# Designing a nanobody against an SCP domain-containing protein

The target is an SCP domain-containing protein from Drosophilinae: MPTKQQSIPSTHARTPGPRGQDTKDNNERFLKEVFVATNKYRAMHGCPALTINNELNKLAQDWANHLRDKNAMSHRPNPKYGENIFLSGGMDVTGDLPVEMWYREIISYNFDKSDFTPTSGHFTQLIWKSCKEMGSGVARK

The starting nanobody, numbered sequentially rather than by an antibody scheme, is: QVQLQESGGGLVQPGGSLRLSCAASGSISSVKYLGWYRQPPGKQREWVATINKKSKTAYADSVKGRFAISRDNAKNTVYLQMNDLKPEDTAVYYCNALPGYIASWGQGTQVTVSS

Predicted complex (target, then binder):
Amino acid sequence: MPTKQQSIPSTHARTPGPRGQDTKDNNERFLKEVFVATNKYRAMHGCPALTINNELNKLAQDWANHLRDKNAMSHRPNPKYGENIFLSGGMDVTGDLPVEMWYREIISYNFDKSDFTPTSGHFTQLIWKSCKEMGSGVARK
Amino acid sequence: QVQLQESGGGLVQPGGSLRLSCAASGSISSVKYLGWYRQPPGKQREWVATINKKSKTAYADSVKGRFAISRDNAKNTVYLQMNDLKPEDTAVYYCNALPGYIASWGQGTQVTVSS
Repeated sequence: MPTKQQSIPSTHARTPGPRGQDTKDNNERFLKEVFVATNKYRAMHGCPALTINNELNKLAQDWANHLRDKNAMSHRPNPKYGENIFLSGGMDVTGDLPVEMWYREIISYNFDKSDFTPTSGHFTQLIWKSCKEMGSGVARK
Repeated sequence: QVQLQESGGGLVQPGGSLRLSCAASGSISSVKYLGWYRQPPGKQREWVATINKKSKTAYADSVKGRFAISRDNAKNTVYLQMNDLKPEDTAVYYCNALPGYIASWGQGTQVTVSS
């Protein structure tokens, strides 16, 4: 059973207007929304709330910047931590939306085995009971 | 990047039915999760239904038993059959595709349930 700290990085495509601008305030609001939504779904499953880890924030933000600069969507190679990534185009989204979309993979999760599967990997990362900390990042074009 | 276009919305009386369609510009056969979300007037977007690659489905409690999501991979289309519609179902309905970690959204189709 994995017991390591996990990073839940998030990448968000830009939107027009003040909410979607790549500013410190807009990014902090988005990431707070990611954090709040993550702990909401964990509580529904009896998982301990995660706390923020600034080193995980740095790792998540670095990868979000990498994905934006490369116009790519791929996981960090050789990851030390669990990782969820997300891209949205054509619509401004709040930070709770990527979390909700990851959560809805629950329909593929096999609770009898309680393990990671390719069809429910985002859901498994969200509710992994031994996970204690998270970090997140957002980059906009 | 898959483009999505919703259709089939309209005005319907309570108790009526509508079938929404979501046409994709490319193949959906490899898309792990397809779904419908809705945004009621003045409210946040909320989840309605999800279907995975093996056609396993899940629904929000408020629509369970009344709505049915399906996918036709040959037509690259996702459907939402909505029966026994209620005024609370009034919303703009959006389909989406989540092929792993990239969300694609349509422009939405308006459903209005009013007597």

All structures and binding outcomes here are model predictions, not measurements.

## Trial 1: I102→G

Q: Would I102→G, in CDR3, hurt the binder's grip on the target?

A: Yes, it is predicted to weaken binding. Glycine removes a hydrophobic side chain and makes the loop more flexible. Neither version has a reliable placement on the target, so contacts cannot explain the decline. The starting sequence remains the best design so far.

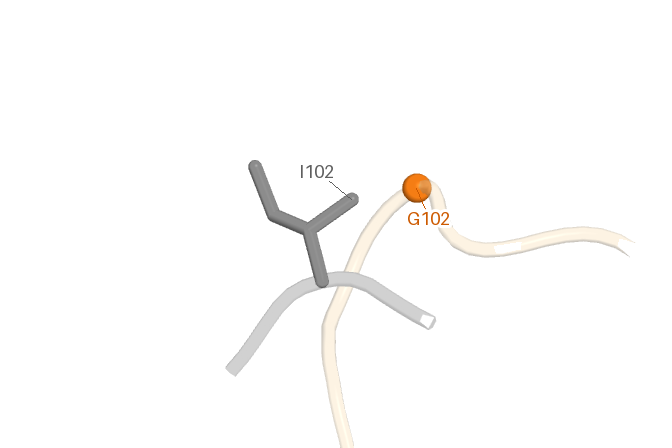
I102→G, with the old binder laid onto the new pose, the old side chain gray and the new residue orange; target residues, blue in close-ups, are too distant to appear. The close-ups each come from a single predicted structure, whose polar contacts are dashed; the discussion ignores those that don't recur across predictions.

## Trial 2: A58→Q

Q: A58→Q in CDR2: keep or toss?

A: Toss; predicted binding worsens. Glutamine is longer than alanine and can form hydrogen bonds, but the binding position stays uncertain, leaving no contacts to compare.

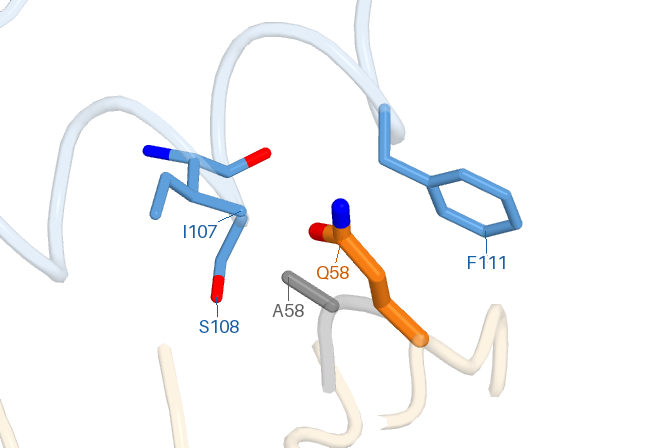
A58→Q, with target residues I107, S108 and F111.

## Trial 3: L98→I

Q: What happens to binding when CDR3 carries L98→I?

A: Predicted binding deteriorates, so leucine stays. Isoleucine is the same size but branches closer to the backbone. With neither version docking convincingly, the cause is unclear.

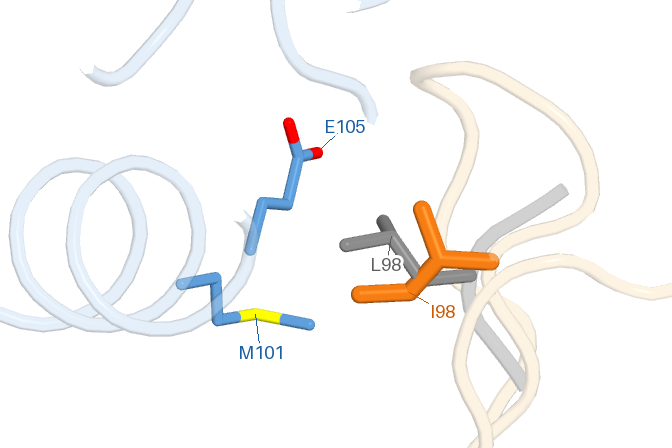
L98→I, with target residues M101 and E105.

## Trial 4: Y33→L

Q: Is Y33→L, in CDR1, affinity-enhancing, affinity-reducing or affinity-neutral?

A: Strongly affinity-enhancing, the model predicts, and this becomes the best design so far. With tyrosine there is no dependable pose. With leucine one emerges, and L33 rests against E105 and I107 on a target helix.

Leucine's hydrocarbon side chain suits both an isoleucine and the nonpolar stem of a glutamate. The bulkier tyrosine may keep the binder from seating against this helix.

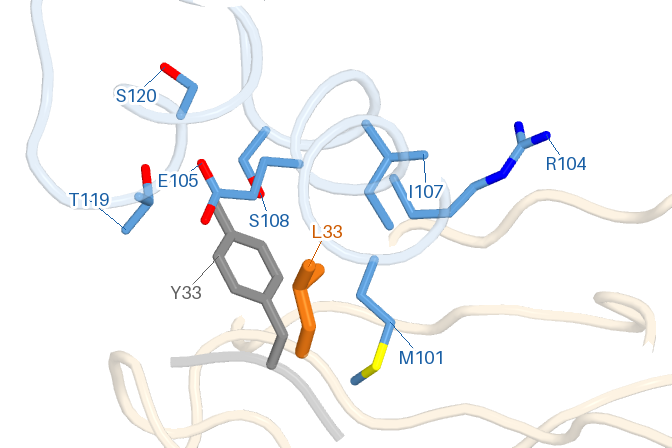
Y33→L, with target residues including R104, E105 and I107.

## Trial 5: K32→V

Q: What would you expect from K32→V in CDR1?

A: Expect much weaker binding; the replacement is dropped. The binder's K32 forms a salt bridge with target E105, hydrogen-bonds to the backbone of target P118 and lies against T119. Short, uncharged valine can supply neither polar interaction, which may be why the model no longer places the binder with confidence.

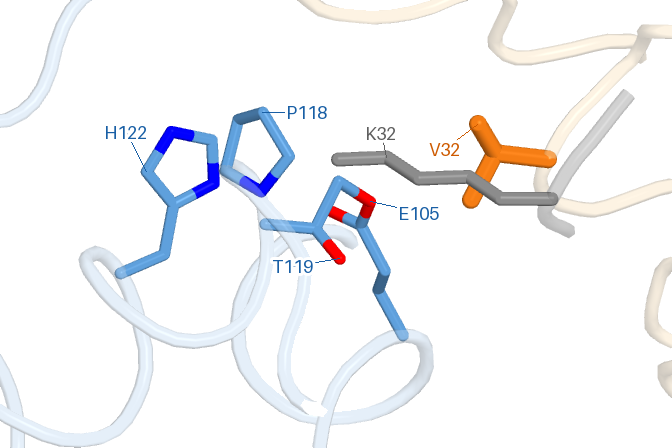
K32→V, with target residues E105, P118, T119 and H122.

## Trial 6: I102→H

Q: Would I102→H loosen the binder's hold?

A: Yes, predicted binding weakens, and isoleucine stays. In the best design so far, I102 sits against the target's hydrophobic M73 and L87. Histidine keeps only L87, and its polar ring may be a poorer partner for that patch. Binder K32, Y37 and Q44 also lose contact with target T119, L97 and T94, respectively.

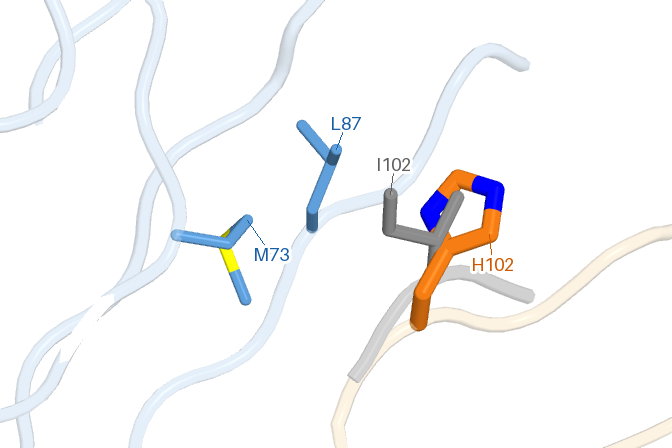
I102→H, with target residues M73 and L87.

## Trial 7: L33→V

Q: Is L33→V one to keep or to toss?

A: Toss; modelled binding worsens. Leucine reaches target E105 and I107, whereas valine, one carbon shorter, reaches only E105. Binder T50 also shifts from target I107 to R104. New contacts from binder K56 to target I107, and from the binder's W105 backbone to target R14, do not compensate.

Taken with the tyrosine result, this suggests that position 33 needs an intermediate size.

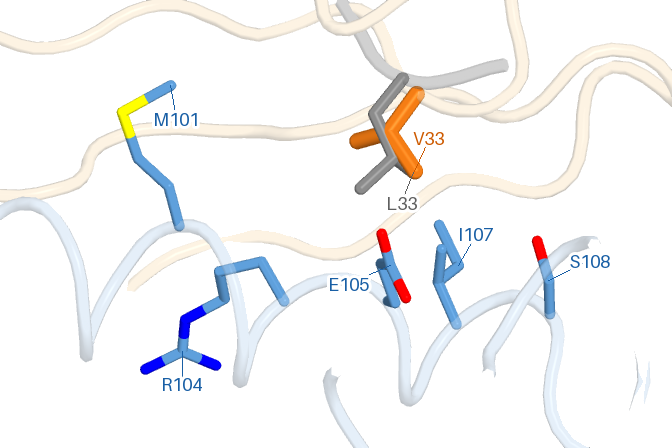
L33→V, with target residues including E105 and I107.

## Trial 8: N52→I

Q: How does binding respond to N52→I in CDR2?

A: Predicted binding deteriorates sharply, so asparagine is retained. N52 lies against target I107 and hydrogen-bonds to target S108. With isoleucine, the pose becomes uncertain. A hydrophobic residue might seem a good match for I107, but it gives up the hydrogen bond, and its branched shape may crowd the site.

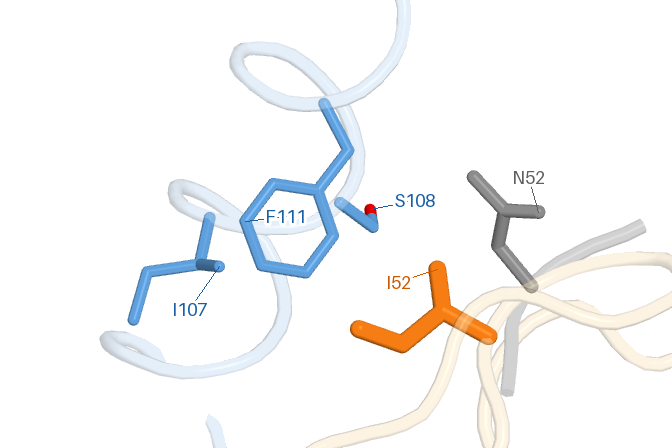
N52→I, with target residues I107, S108 and F111.

## Trial 9: Y101→K

Q: How would you categorise the effect of Y101→K, in CDR3, on affinity?

A: Strongly affinity-reducing in the prediction, and it is discarded. The binder's Y101 nestles among target M73, H75, I85 and H122. It also hydrogen-bonds to H75 and pairs backbone to backbone with target L87.

With lysine, no reliable pose remains. A thin, charged chain probably cannot replace a broad aromatic ring among these histidines and hydrophobic residues.

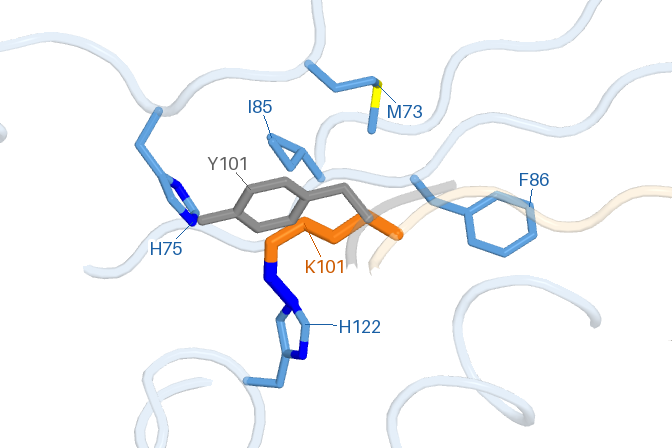
Y101→K, with target residues including M73, H75, I85 and H122.

## Trial 10: I102→Y

Q: What should we expect if the binder carries I102→Y?

A: Expect roughly unchanged binding, so the best design so far keeps isoleucine. Tyrosine holds on to target L87 and trades M73 for G89. Elsewhere, binder L33 gains target R104, while binder K32 and Q44 lose target T119 and T94.

Histidine also loses M73, so that contact alone does not decide the outcome. Tyrosine's larger ring may recover enough packing to break even.

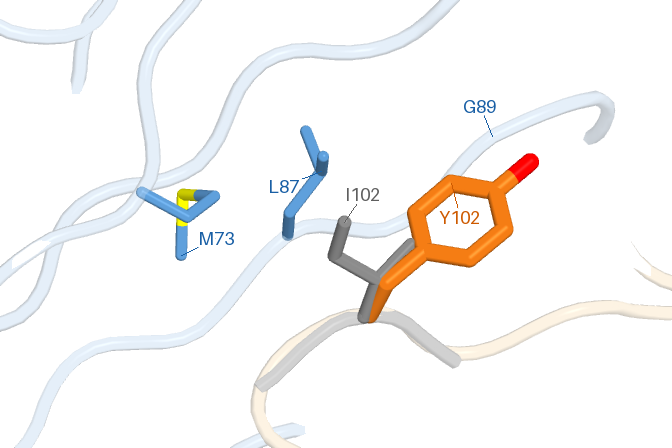
I102→Y, with target residues M73, L87 and G89.

## Trial 11: L98→Y

Q: Would L98→Y hurt the binder's grip?

A: No, it is predicted to improve it, and the replacement joins L33 in the best design so far. Leucine contacts only target M101. Tyrosine keeps that contact, adds target F86 and hydrogen-bonds to target H122. The site appears to reward a ring that spans the hydrophobic residues and ends in a polar group.

The surroundings adjust too. Binder L33, K56 and N96 gain target R104, I107 and M101, respectively, while binder L33 and N52 lose target I107.

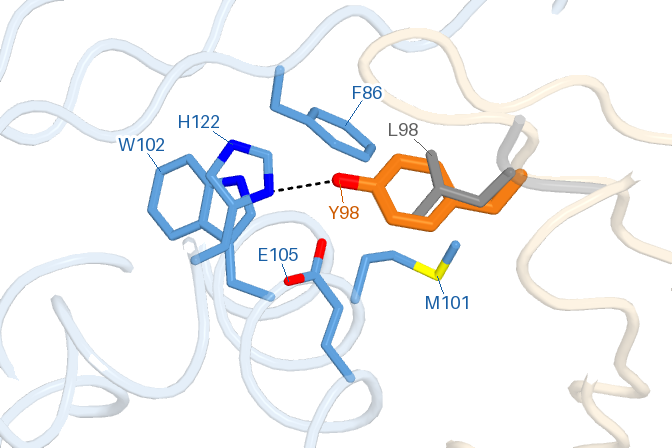
L98→Y, with target residues including F86, M101 and H122.

## Trial 12: A103→N

Q: For binding, should A103→N in CDR3 be kept or tossed?

A: Tossed; predicted binding worsens. Alanine sits against target F86, with its backbone hydrogen-bonded to those of target L87 and G89. Asparagine preserves all this and also touches target S88 and M101, but binder Q44 and W105 lose target T94 and V93.

More local contact need not mean a better fit. A larger, polar group in this largely hydrophobic spot may be costly to bury and may nudge the binder aside.

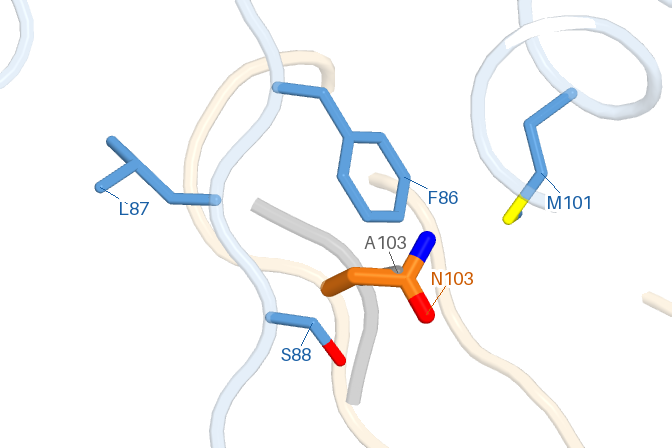
A103→N, with target residues F86, L87, S88 and M101.

## Trial 13: P99→D

Q: What happens to binding with P99→D in CDR3?

A: Predicted binding improves, and D99 is carried forward with L33 and Y98. Neither proline nor aspartate makes a lasting contact with the target, so the effect seems indirect.

The backbone of neighbouring binder G100 now hydrogen-bonds to target H122, and binder L33 and N52 regain target I107 as K56 releases it. Removing proline's constraint on the backbone may let the loop settle more comfortably.

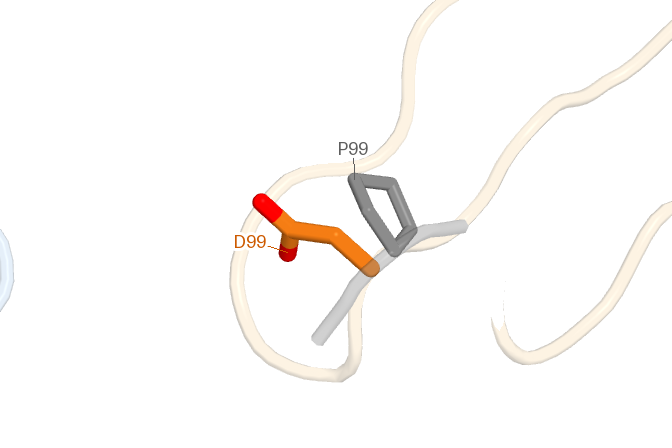
P99→D, with no target residue near enough to be drawn.

## Trial 14: I51→L

Q: Does I51→L, in CDR2, enhance affinity, reduce it or leave it alone?

A: It is predicted to be about neutral and is not adopted. Isoleucine only grazes target I107, and leucine has no consistent target contact. Exchanging similar hydrophobic residues at the margin of the interface probably leaves little to gain or lose.

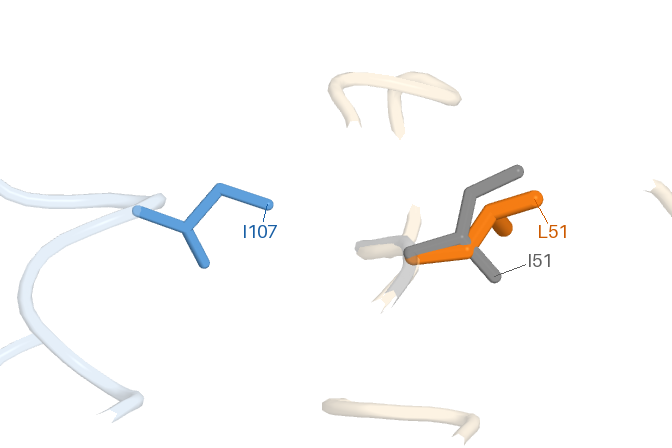
I51→L, with target residue I107.

## Trial 15: Y98→N

Q: What would you expect if Y98→N were applied?

A: Expect weaker binding; tyrosine stays. Asparagine only brushes target F86 and M101 and loses the hydrogen bond to H122. Binder L33 and N52 also slip off target I107, though binder K56 picks it up and binder Y37 gains target E100.

Polarity alone is apparently not enough. Leucine offers hydrophobic surface and asparagine a polar group, but tyrosine combines both with greater reach.

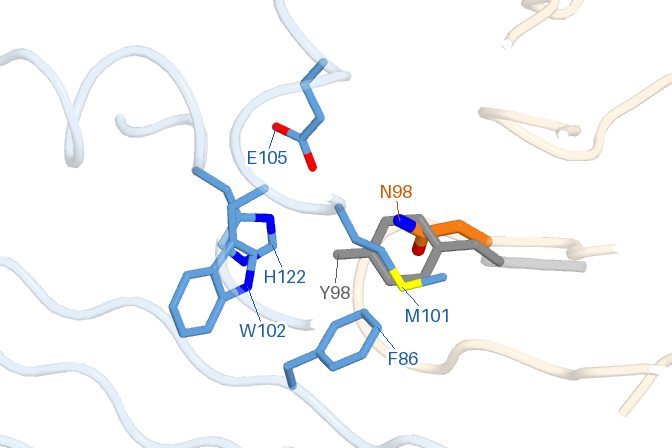
Y98→N, with target residues including F86, M101 and H122.

## Trial 16: Y101→W

Q: Would Y101→W weaken the binder's hold?

A: No, predicted binding holds about steady, and the best design so far keeps tyrosine. Tryptophan preserves packing against target H75 and I85 and the backbone pairing with L87. It gains target M73 and S74 but leaves H122, which also loses its hydrogen bond to binder G100.

Set beside the lysine result, this suggests that an aromatic ring matters more here than the exact set of neighbours.

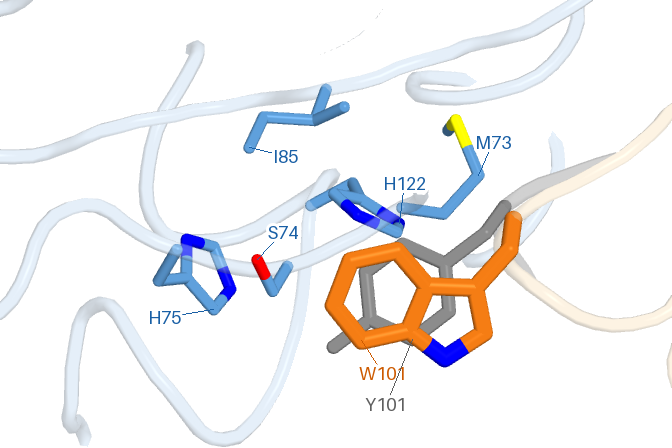
Y101→W, with target residues M73, S74, H75, I85 and H122.

## Trial 17: I102→P

Q: I102→P: keep or toss?

A: Toss; predicted binding is much worse. Proline touches target L87 but loses M73. Binder Q44 loses both its hydrogen bond to target E33 and its contact with T94, and binder Y37 moves from target M101 to E100.

Since tyrosine does without M73, the backbone is a likelier cause. Position 102 lies between two binder residues that pair with the target's backbone, and proline's rigid ring may strain that stretch.

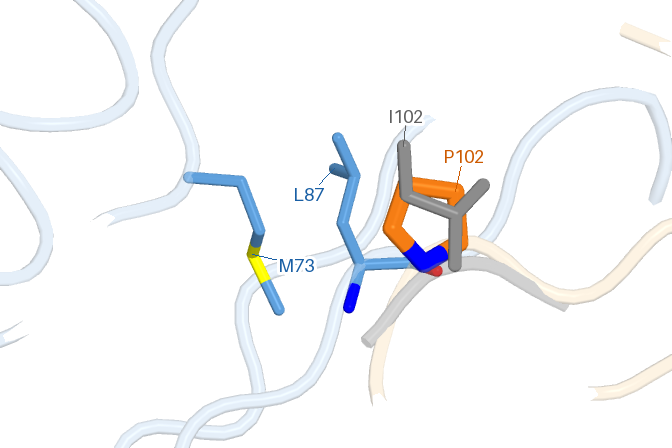
I102→P, with target residues M73 and L87.

## The final design

The best design overall combines Y33→L, L98→Y and P99→D. It has a confidently modelled interface and is predicted to bind far better than the starting nanobody.

Its sequence is: QVQLQESGGGLVQPGGSLRLSCAASGSISSVKLLGWYRQPPGKQREWVATINKKSKTAYADSVKGRFAISRDNAKNTVYLQMNDLKPEDTAVYYCNAYDGYIASWGQGTQVTVSS

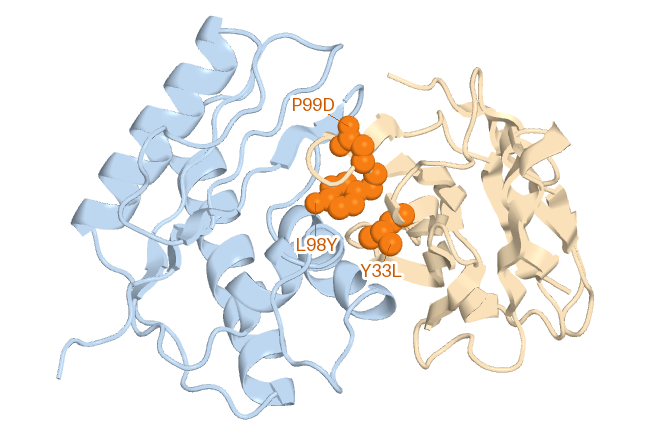
The whole final complex, with the target pale blue, the binder pale orange and the side chains that differ from the start as orange spheres.

## What this target wants from a binder

The predictions favor a CDR3 that runs along the target's I85–G89 strand, with binder positions 101 and 103 making backbone hydrogen bonds. They favor tyrosine at 98 to span target F86, M101 and H122, and aspartate over proline at 99. Position 101 does best with an aromatic ring, 102 with isoleucine or tyrosine, and 103 with small alanine.

Around target R104–S108, they favor a medium-sized leucine at binder position 33 and a hydrogen-bonding asparagine at 52. Lysine is preferred to valine at 32, although its salt bridge is not among the final design's contacts. Binder framework residues Y37, R45, Y94 and W105 together cover the target's hydrophobic M91, V93, L97 and M101, and binder W47 rests on target E100 and R104. No trial replaces these framework residues.

The predictions argue most strongly against tyrosine at 33, valine at 32, isoleucine at 52, lysine at 101 and proline at 102. They also disfavor shortening 33, giving up the ring at 98, and placing histidine at 102 or asparagine at 103.